Target, an ADP-ribose pyrophosphatase from Eubacteriales: MMPERLASRTIYESDWISLYEDKVKMPDGSIIDSYHRLHFPHESVCVVICNDKDEILIIQSKRYITGQLEWEIPAGRIEDGESPEEAARRECMEETGCELEELVYLCSENPNNGMSDLLIHIYGAKVKSEEKLFDENEVNCKKWKKRGDIMYMLKNKEIHCGVSMLALLYAFSFYE

Starting minibinder, 77 residues: SRVIRVMGALIKRRLRKMKPYGQKDTPDYETLEKALEILKETGDLEKVYEYAKEKLSSDNESMLKILKKALEMEKEE

Here is the predicted structure of the unmutated complex.
Amino acid sequence: MMPERLASRTIYESDWISLYEDKVKMPDGSIIDSYHRLHFPHESVCVVICNDKDEILIIQSKRYITGQLEWEIPAGRIEDGESPEEAARRECMEETGCELEELVYLCSENPNNGMSDLLIHIYGAKVKSEEKLFDENEVNCKKWKKRGDIMYMLKNKEIHCGVSMLALLYAFSFYE
Amino acid sequence: SRVIRVMGALIKRRLRKMKPYGQKDTPDYETLEKALEILKETGDLEKVYEYAKEKLSSDNESMLKILKKALEMEKEE
């Protein structure tokens, strides 16, 4: 028997994120009167982009919440009327100036199952063409790095973004 | 050209991010909408840059910087 939501109260609601307080019945019959749940109206995408030199594109994002420049894989929200593949192509163009080919689904992940329903779809792709122009307001720089250099960064804890670490490790483990 | 496609995408991105925060119908929002129209109609980054330079406030200076960079890249092509 699964835990069951008996009731829900809206604390905050928006197009970006909503917060609810749920009453939950557990399998043993016990009641949790207040369980906080984040709802994300839109899913997201993340892309591991490679080139013919077996390099992977990473970006350095300007993250105001952490106050840091963070090494990440390109990612963003799927907008209304977009497929996940369309969103992946659009985000990569905006954040890196790259057009993609051979876009392939790798896996999906929820960064926090216990608290949220956010789902991130991770793709691999090859770069078709690259412009130097990209969203410098959000992206400090971009770099093509060899797989070994990225593994070194991961080992030395230079990447803190969860979906970026998962996408890179997944790609290195299961895809070429 | 690829530069023009990326620049168009970046203007659209800025407009999307201004919309949820009640910045629709501001002078800068209207200016960026018109800049995007000029870009789509003419394909002329110099016209887009000169229009935006004249009308955008300092709040969107980063967009002018990106437009100037795009114009320089197109000249190198």

The site on the target was largely acidic. It took in a helix bearing Arg90, Glu91, Met93, Glu94 and Glu95, and a loop from Glu131 to Glu138, with Met93, Leu133 and Phe134 offering nonpolar surface. The binder faced it with helices 1 and 4. Every structure and outcome here reflects a computed view of the interface, and none was measured. Each step was compared with the baseline, the best design up to that point.

Step 1. Introduced into the starting design, L10T produced a large loss in predicted binding. Leu10, on binder helix 1, had rested against the target's Glu94, Leu133, Phe134 and Asp135. With threonine, the binder could not be placed reliably. Shorter, more polar and less suited to a helix, threonine probably could not fill the same space.

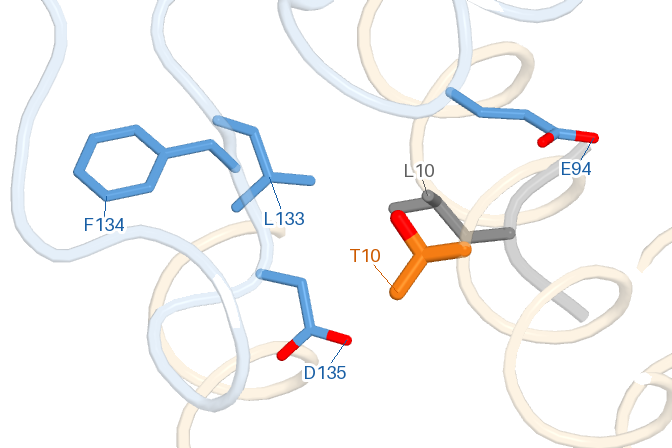
L10T beside target Glu94, Leu133, Phe134 and Asp135, with the old side chain gray, the new one orange and target residues blue. Dashes in these pictures mark polar contacts in a single prediction; the description keeps to bonds found in a majority of the models.

Step 2. With R13M in place, the binder was expected to bind worse. Arg13, on helix 1, had formed salt bridges with the target's Glu91, Glu94, Glu95, Asp135 and Glu138, despite lying near its positive Arg90. Methionine kept the packing against Glu94 and Asp135 but none of the bridges. A new bridge from binder Lys17 to Asp135 did not compensate, suggesting that charge mattered at position 13.

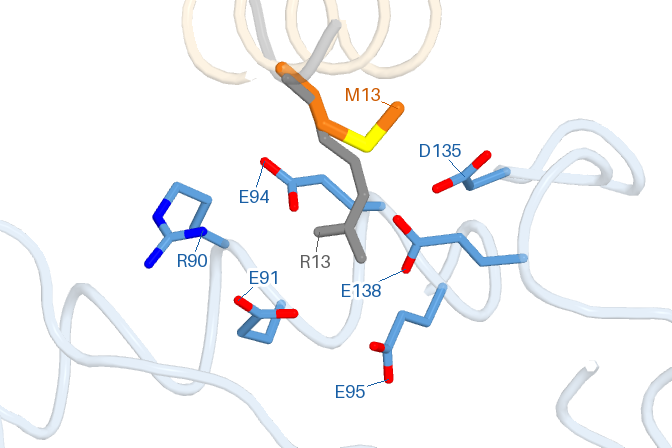
R13M among target Glu91, Glu94, Glu95, Asp135 and Glu138.

Step 3. Carrying M7L/R13Y/I66E, the binder was predicted to bind far less readily, and no dependable pose emerged. Met7 on helix 1 and Ile66 on helix 4 had both touched the target's Leu133. The replacements put a charge beside that leucine and took one away from the acidic cluster; either could have been costly.

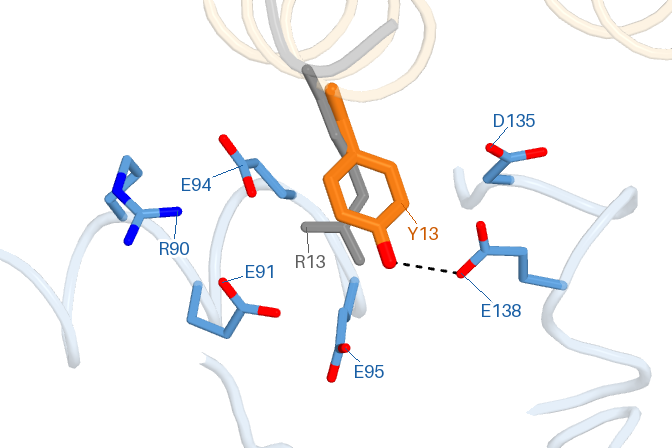
R13Y with target Arg90, Glu94, Asp135 and Glu138.

Step 4. In the modelled complex, V6E/R13W/A70D bound much less favorably than the baseline, and its position was uncertain. Val6 had lain against the target's Met93, Glu131 and Leu133, and Ala70, on helix 4, against Leu133. Carboxylates seemed ill-suited to nonpolar contacts surrounded by acids, but Arg13 was removed too, so the causes could not be separated.

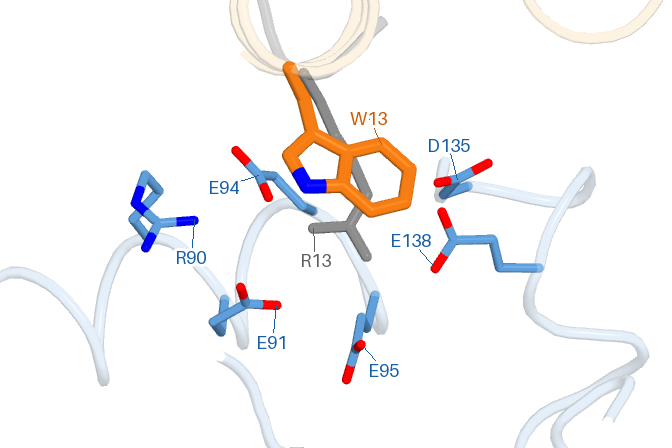
R13W, overlaid on the earlier design's pose, near target Glu94, Asp135 and Glu138.

Step 5. For A9M/K17R/P20Q, the predicted outcome was a gain of affinity. Along helix 1, Ala9 had touched only the target's Met93, whereas methionine also reached Arg90. Arg17 kept the lysine's salt bridge to Glu138, and Gln20 kept the proline's contact with target Trp16. Elsewhere, binder Ser62 gained a hydrogen bond to Asn137, while Arg2 lost contact with Ser129 and Val6 with Glu131. Broader packing at position 9 may have helped, though no replacement could be credited alone. All three entered the baseline.

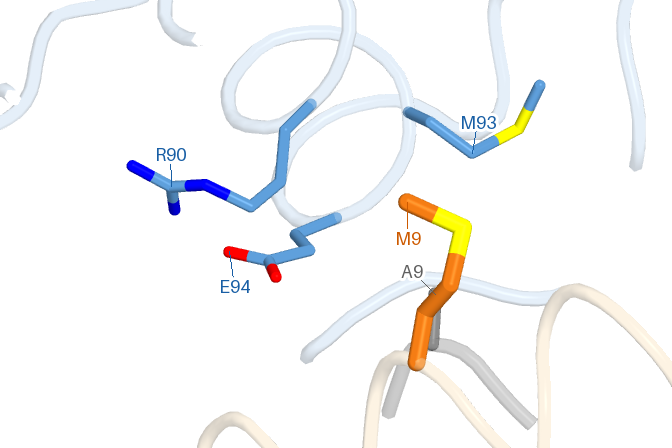
A9M against target Arg90, Met93 and Glu94.

Step 6. Added to that baseline, V6L produced a gain in computed binding. Leucine held the valine's contacts with target Met93 and Leu133 and restored the one with Glu131, although binder Met7 drew back from Leu133. A slightly longer side chain, also more at home in a helix, probably fitted this patch better. Leu6 was carried forward.

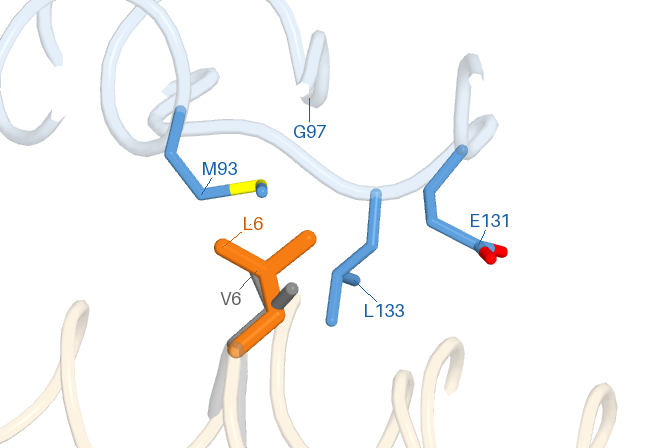
V6L beside target Met93, Gly97, Glu131 and Leu133.

Step 7. With M7F/R13Y/K69R in place, predicted binding was far worse, with no trustworthy placement. Met7 had only grazed the target's Leu133. Lys69, on helix 4, had packed against it, hydrogen-bonded to the Lys132 backbone and paired with Glu136. Since arginine preserved that charge, the removal of Arg13 was the likeliest suspect, though it was not isolated.

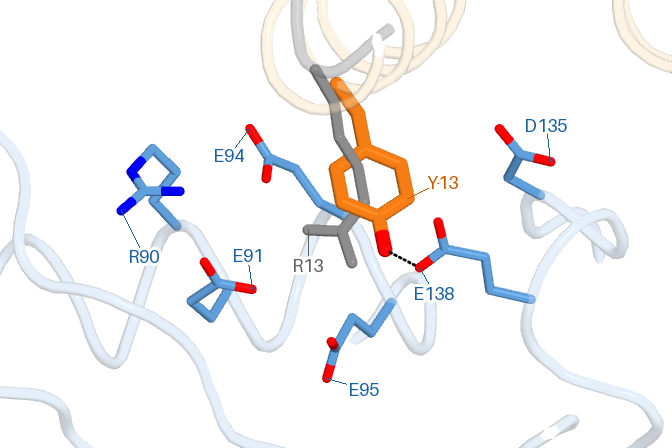
R13Y facing target Glu91, Glu94, Glu95 and Asp135.

Step 8. Given L32I, the binder was expected to bind less readily. Neither leucine nor isoleucine at this helix 2 position touched the target consistently, and the only new contact was binder Arg17 against Glu138. The contacts did not explain the loss; the differently branched side chain may have disturbed the binder's own packing.

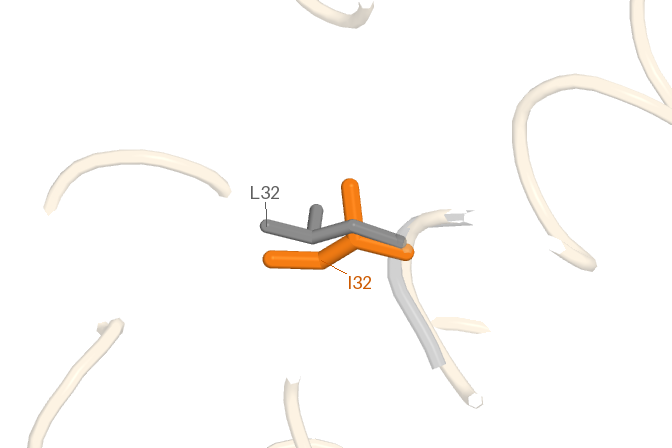
L32I, with no target residue near enough to draw.

Step 9. In the modelled complex, V3I bound about as favorably as the baseline. Both side chains, near the start of helix 1, merely brushed the target's Glu131 and Leu133, so the extra carbon apparently found little to do. Val3 stayed.

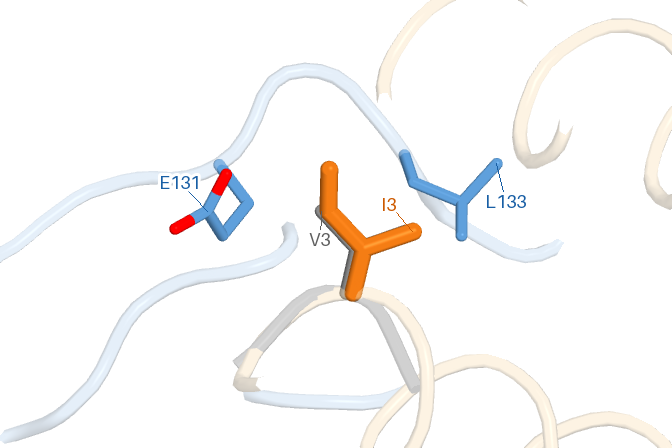
V3I near target Glu131 and Leu133.

Step 10. For R5F/M9E/R16N, the prediction was a large loss of affinity. Met9 had by now been packing against the target's Arg90, Met93 and Glu94; glutamate gave that up and sat near the like-charged Glu94. Binder Arg16 had bridged to Glu94 and leaned on Glu79, whereas asparagine only skimmed Glu79. Phe5 lost the arginine's faint contacts with Met93 and Glu99. Together, the replacements made helix 1 less positive, probably a poor match for this surface.

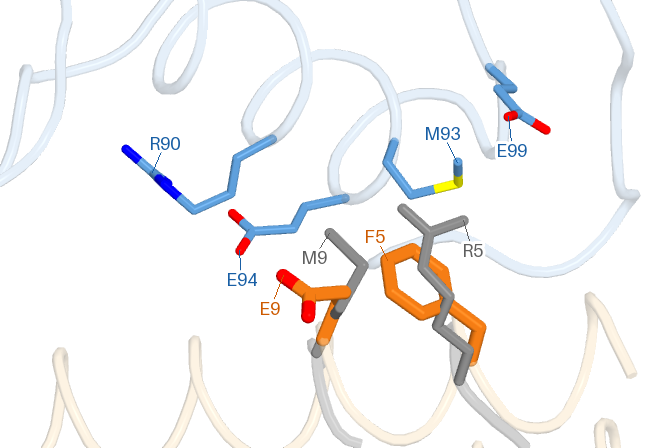
M9E and R5F with target Arg90, Met93, Glu94 and Glu99.

Step 11. Introduced alone, M9R produced a large loss in predicted binding. Arginine hardly reached the target's Met93 and Glu94, lost the methionine's contact with Arg90 and formed no salt bridge. Even on an acidic target, this position appeared to need close nonpolar packing more than a positive charge.

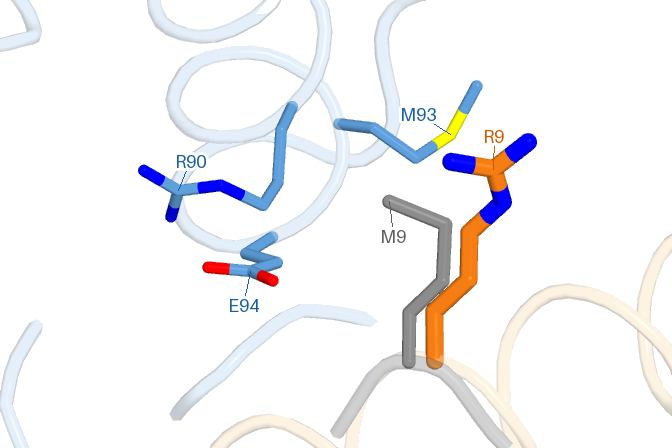
M9R beside target Arg90, Met93 and Glu94.

Step 12. With R2Y/R16K/K69S in place, the binder was expected to bind much worse. At the start of helix 1, Tyr2 traded a salt bridge with target Glu131 for packing on Met93 and Glu131 and a hydrogen bond to the Gly97 backbone. Binder Lys16 bridged to Glu79 instead of Glu94. Ser69 gave up the lysine's bonds to Lys132 and Glu136, and Leu6 slipped off Glu131. The new contacts seemingly did not repay these combined losses.

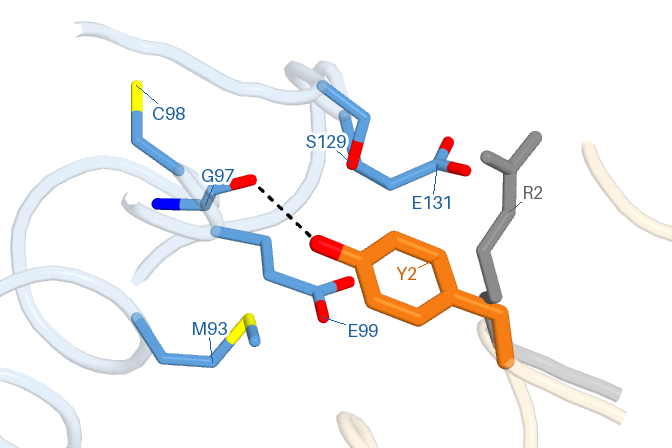
R2Y near target Met93, Gly97, Ser129 and Glu131.

Step 13. Carrying R5F/L6K/R13E, the binder was predicted to bind far less readily and found no convincing pose. Arg5 had made only light contact, but lysine put a charge where Leu6 had met the target's Met93 and Leu133, and glutamate reversed the charge facing the acidic cluster. Either might have been enough.

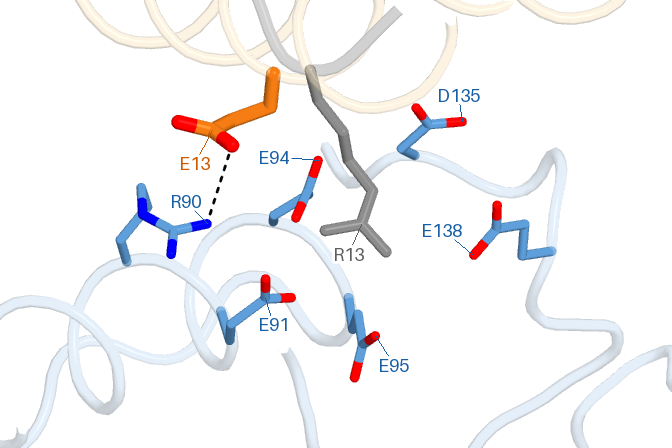
R13E among target Glu91, Glu94, Glu95, Asp135 and Glu138.

Step 14. In the modelled complex, R2Y/R13K/K69N bound much less favorably than the baseline. Lys13 kept salt bridges to the target's Asp135 and Glu138 but not to Glu91, Glu94 or Glu95. Tyr2 only packed against Glu131, and Asn69 offered just a hydrogen bond to Glu136. Binder Arg16 and Lys65 found new bridges, to Glu79 and Glu136, while Leu6 left Glu131 and Leu10 left Phe134. Arginine's broad guanidinium group may span the cluster better than lysine can, though the other replacements clouded that comparison.

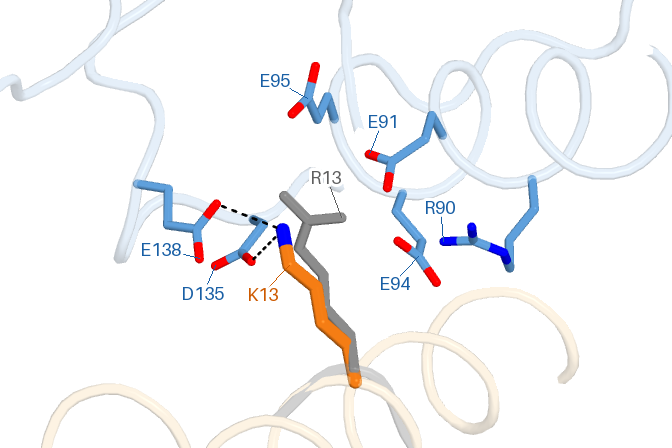
R13K with target Glu91, Glu94, Glu95, Asp135 and Glu138.

Step 15. For L10K/R14Q/K69Y, the predicted outcome was a large loss of affinity, with no reliable pose. Arg14, on helix 1, had scarcely met the target's Asn137. The likelier causes were a charge replacing Leu10 against target Leu133 and Phe134, and the removal of Lys69 from its partner Glu136.

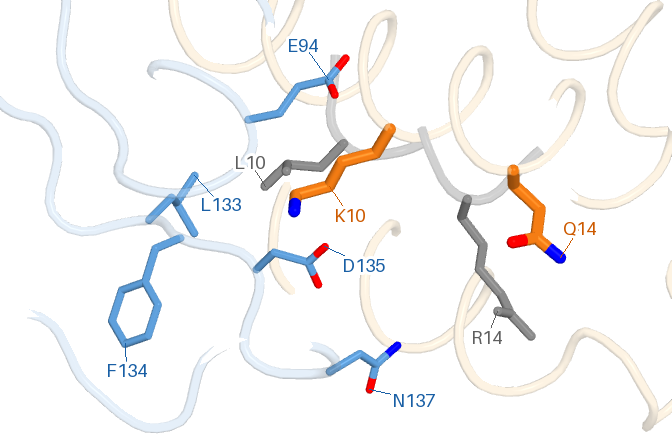
L10K and R14Q near target Leu133, Phe134, Asp135 and Asn137.

Step 16. Introduced into the baseline, L6W produced a large loss in computed binding. Tryptophan kept the leucine's partners on the target and added Gly97 and Cys98, but binder Met9 lost Glu94 and Ile66 lost Leu133. The bulky ring may have pushed its neighbors off the surface, so that touching more residues did not mean fitting better.

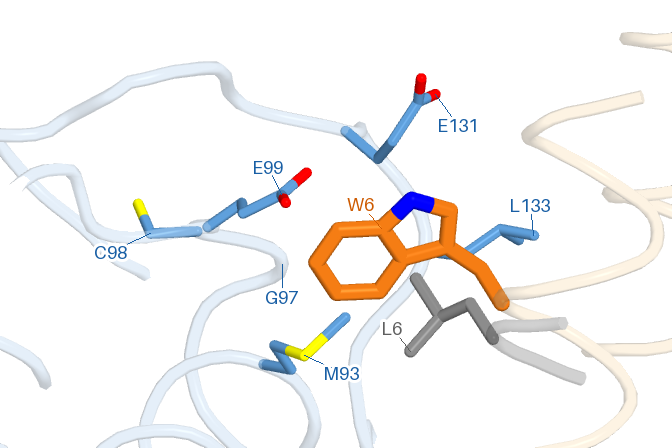
L6W against target Met93, Gly97, Cys98, Glu131 and Leu133.

Step 17. With R2T/M9Y/Q20L in place, predicted binding was far worse. Thr2 touched the target's Glu131 without the arginine's salt bridge. Tyr9 met the same residues as methionine, and Leu20 spread from target Trp16 to Asp15 and Arg77. The lost bridge or the stiffer ring may have mattered, but the contacts did not account well for so large a drop.

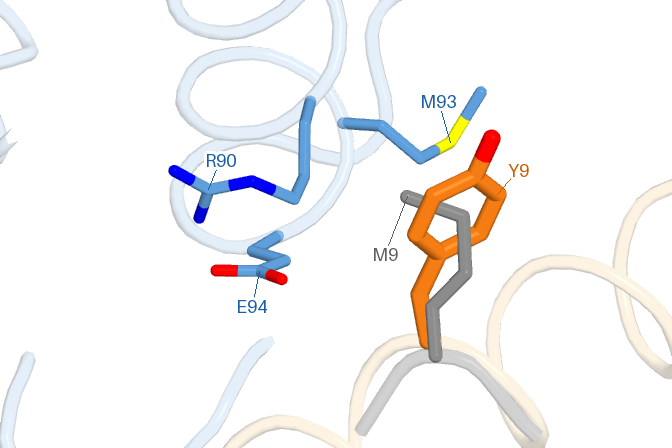
M9Y beside target Arg90, Met93 and Glu94.

Step 18. Given M73L, the binder was predicted to bind more readily. On helix 4, Met73 had been touching only the target's Leu133, while leucine also packed against Lys132. Binder Met7 regained Leu133 as Ile66 lost it. The more compact, less flexible side chain may have seated better against the loop. Leu73 was kept.

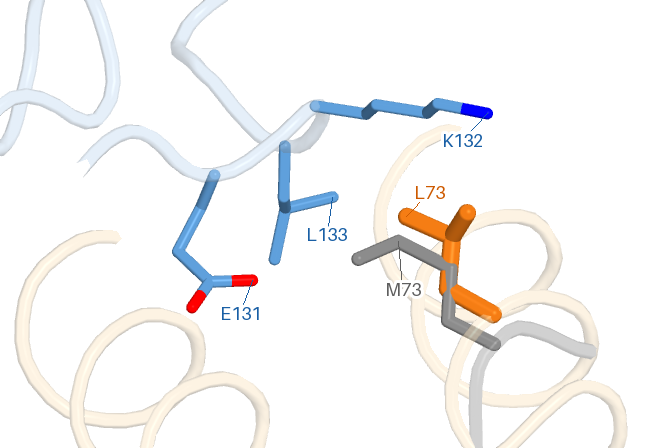
M73L next to target Glu131, Lys132 and Leu133.

The best design overall carried V6L/A9M/K17R/P20Q/M73L. It was predicted to bind far better than the starting design, with a confidently modelled interface.

Final sequence: SRVIRLMGMLIKRRLRRMKQYGQKDTPDYETLEKALEILKETGDLEKVYEYAKEKLSSDNESMLKILKKALELEKEE

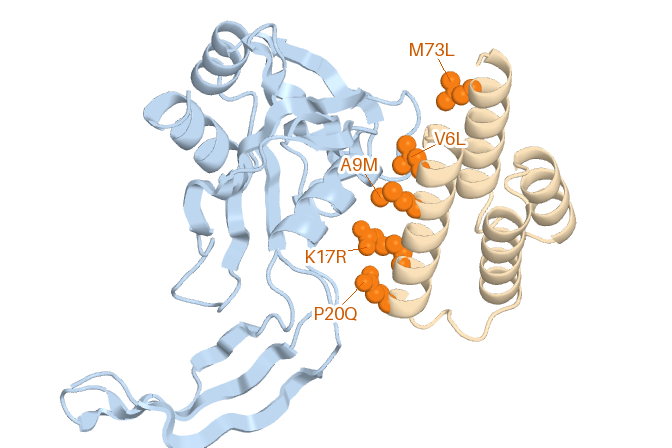
The final complex, with the target pale blue, the binder pale orange and side chains that differ from the start as orange spheres.

The predictions favored a nonpolar center of moderately sized side chains. Leu6, Met9 and Leu10 on binder helix 1 covered the target's Met93, Leu133 and Phe134, while Met7, Ala70 and Leu73 closed around Leu133. Fit appeared to count for more than bulk: at position 6, leucine did better than both valine and tryptophan.

Around that center, they favored long, positive side chains. The clearest case was binder Arg13, reaching the acids of both the target's helix and its loop. Arg2 paired with target Glu131, Arg5 with Glu99, Arg16 with Glu94, Arg17 with Glu138 and Lys69 with Glu136, though none was tested alone. At the edges, binder Gln20 and Ser62 hydrogen-bonded to target Trp16 and Asn137.

The predictions disfavored removing Arg13, shortening Leu10 to threonine, and placing arginine at position 9 or tryptophan at position 6. Every variant with a charge in the nonpolar center fared much worse, although most carried other replacements too. Even the conservative exchange of binder Leu32 for isoleucine, away from the interface, came at a predicted cost.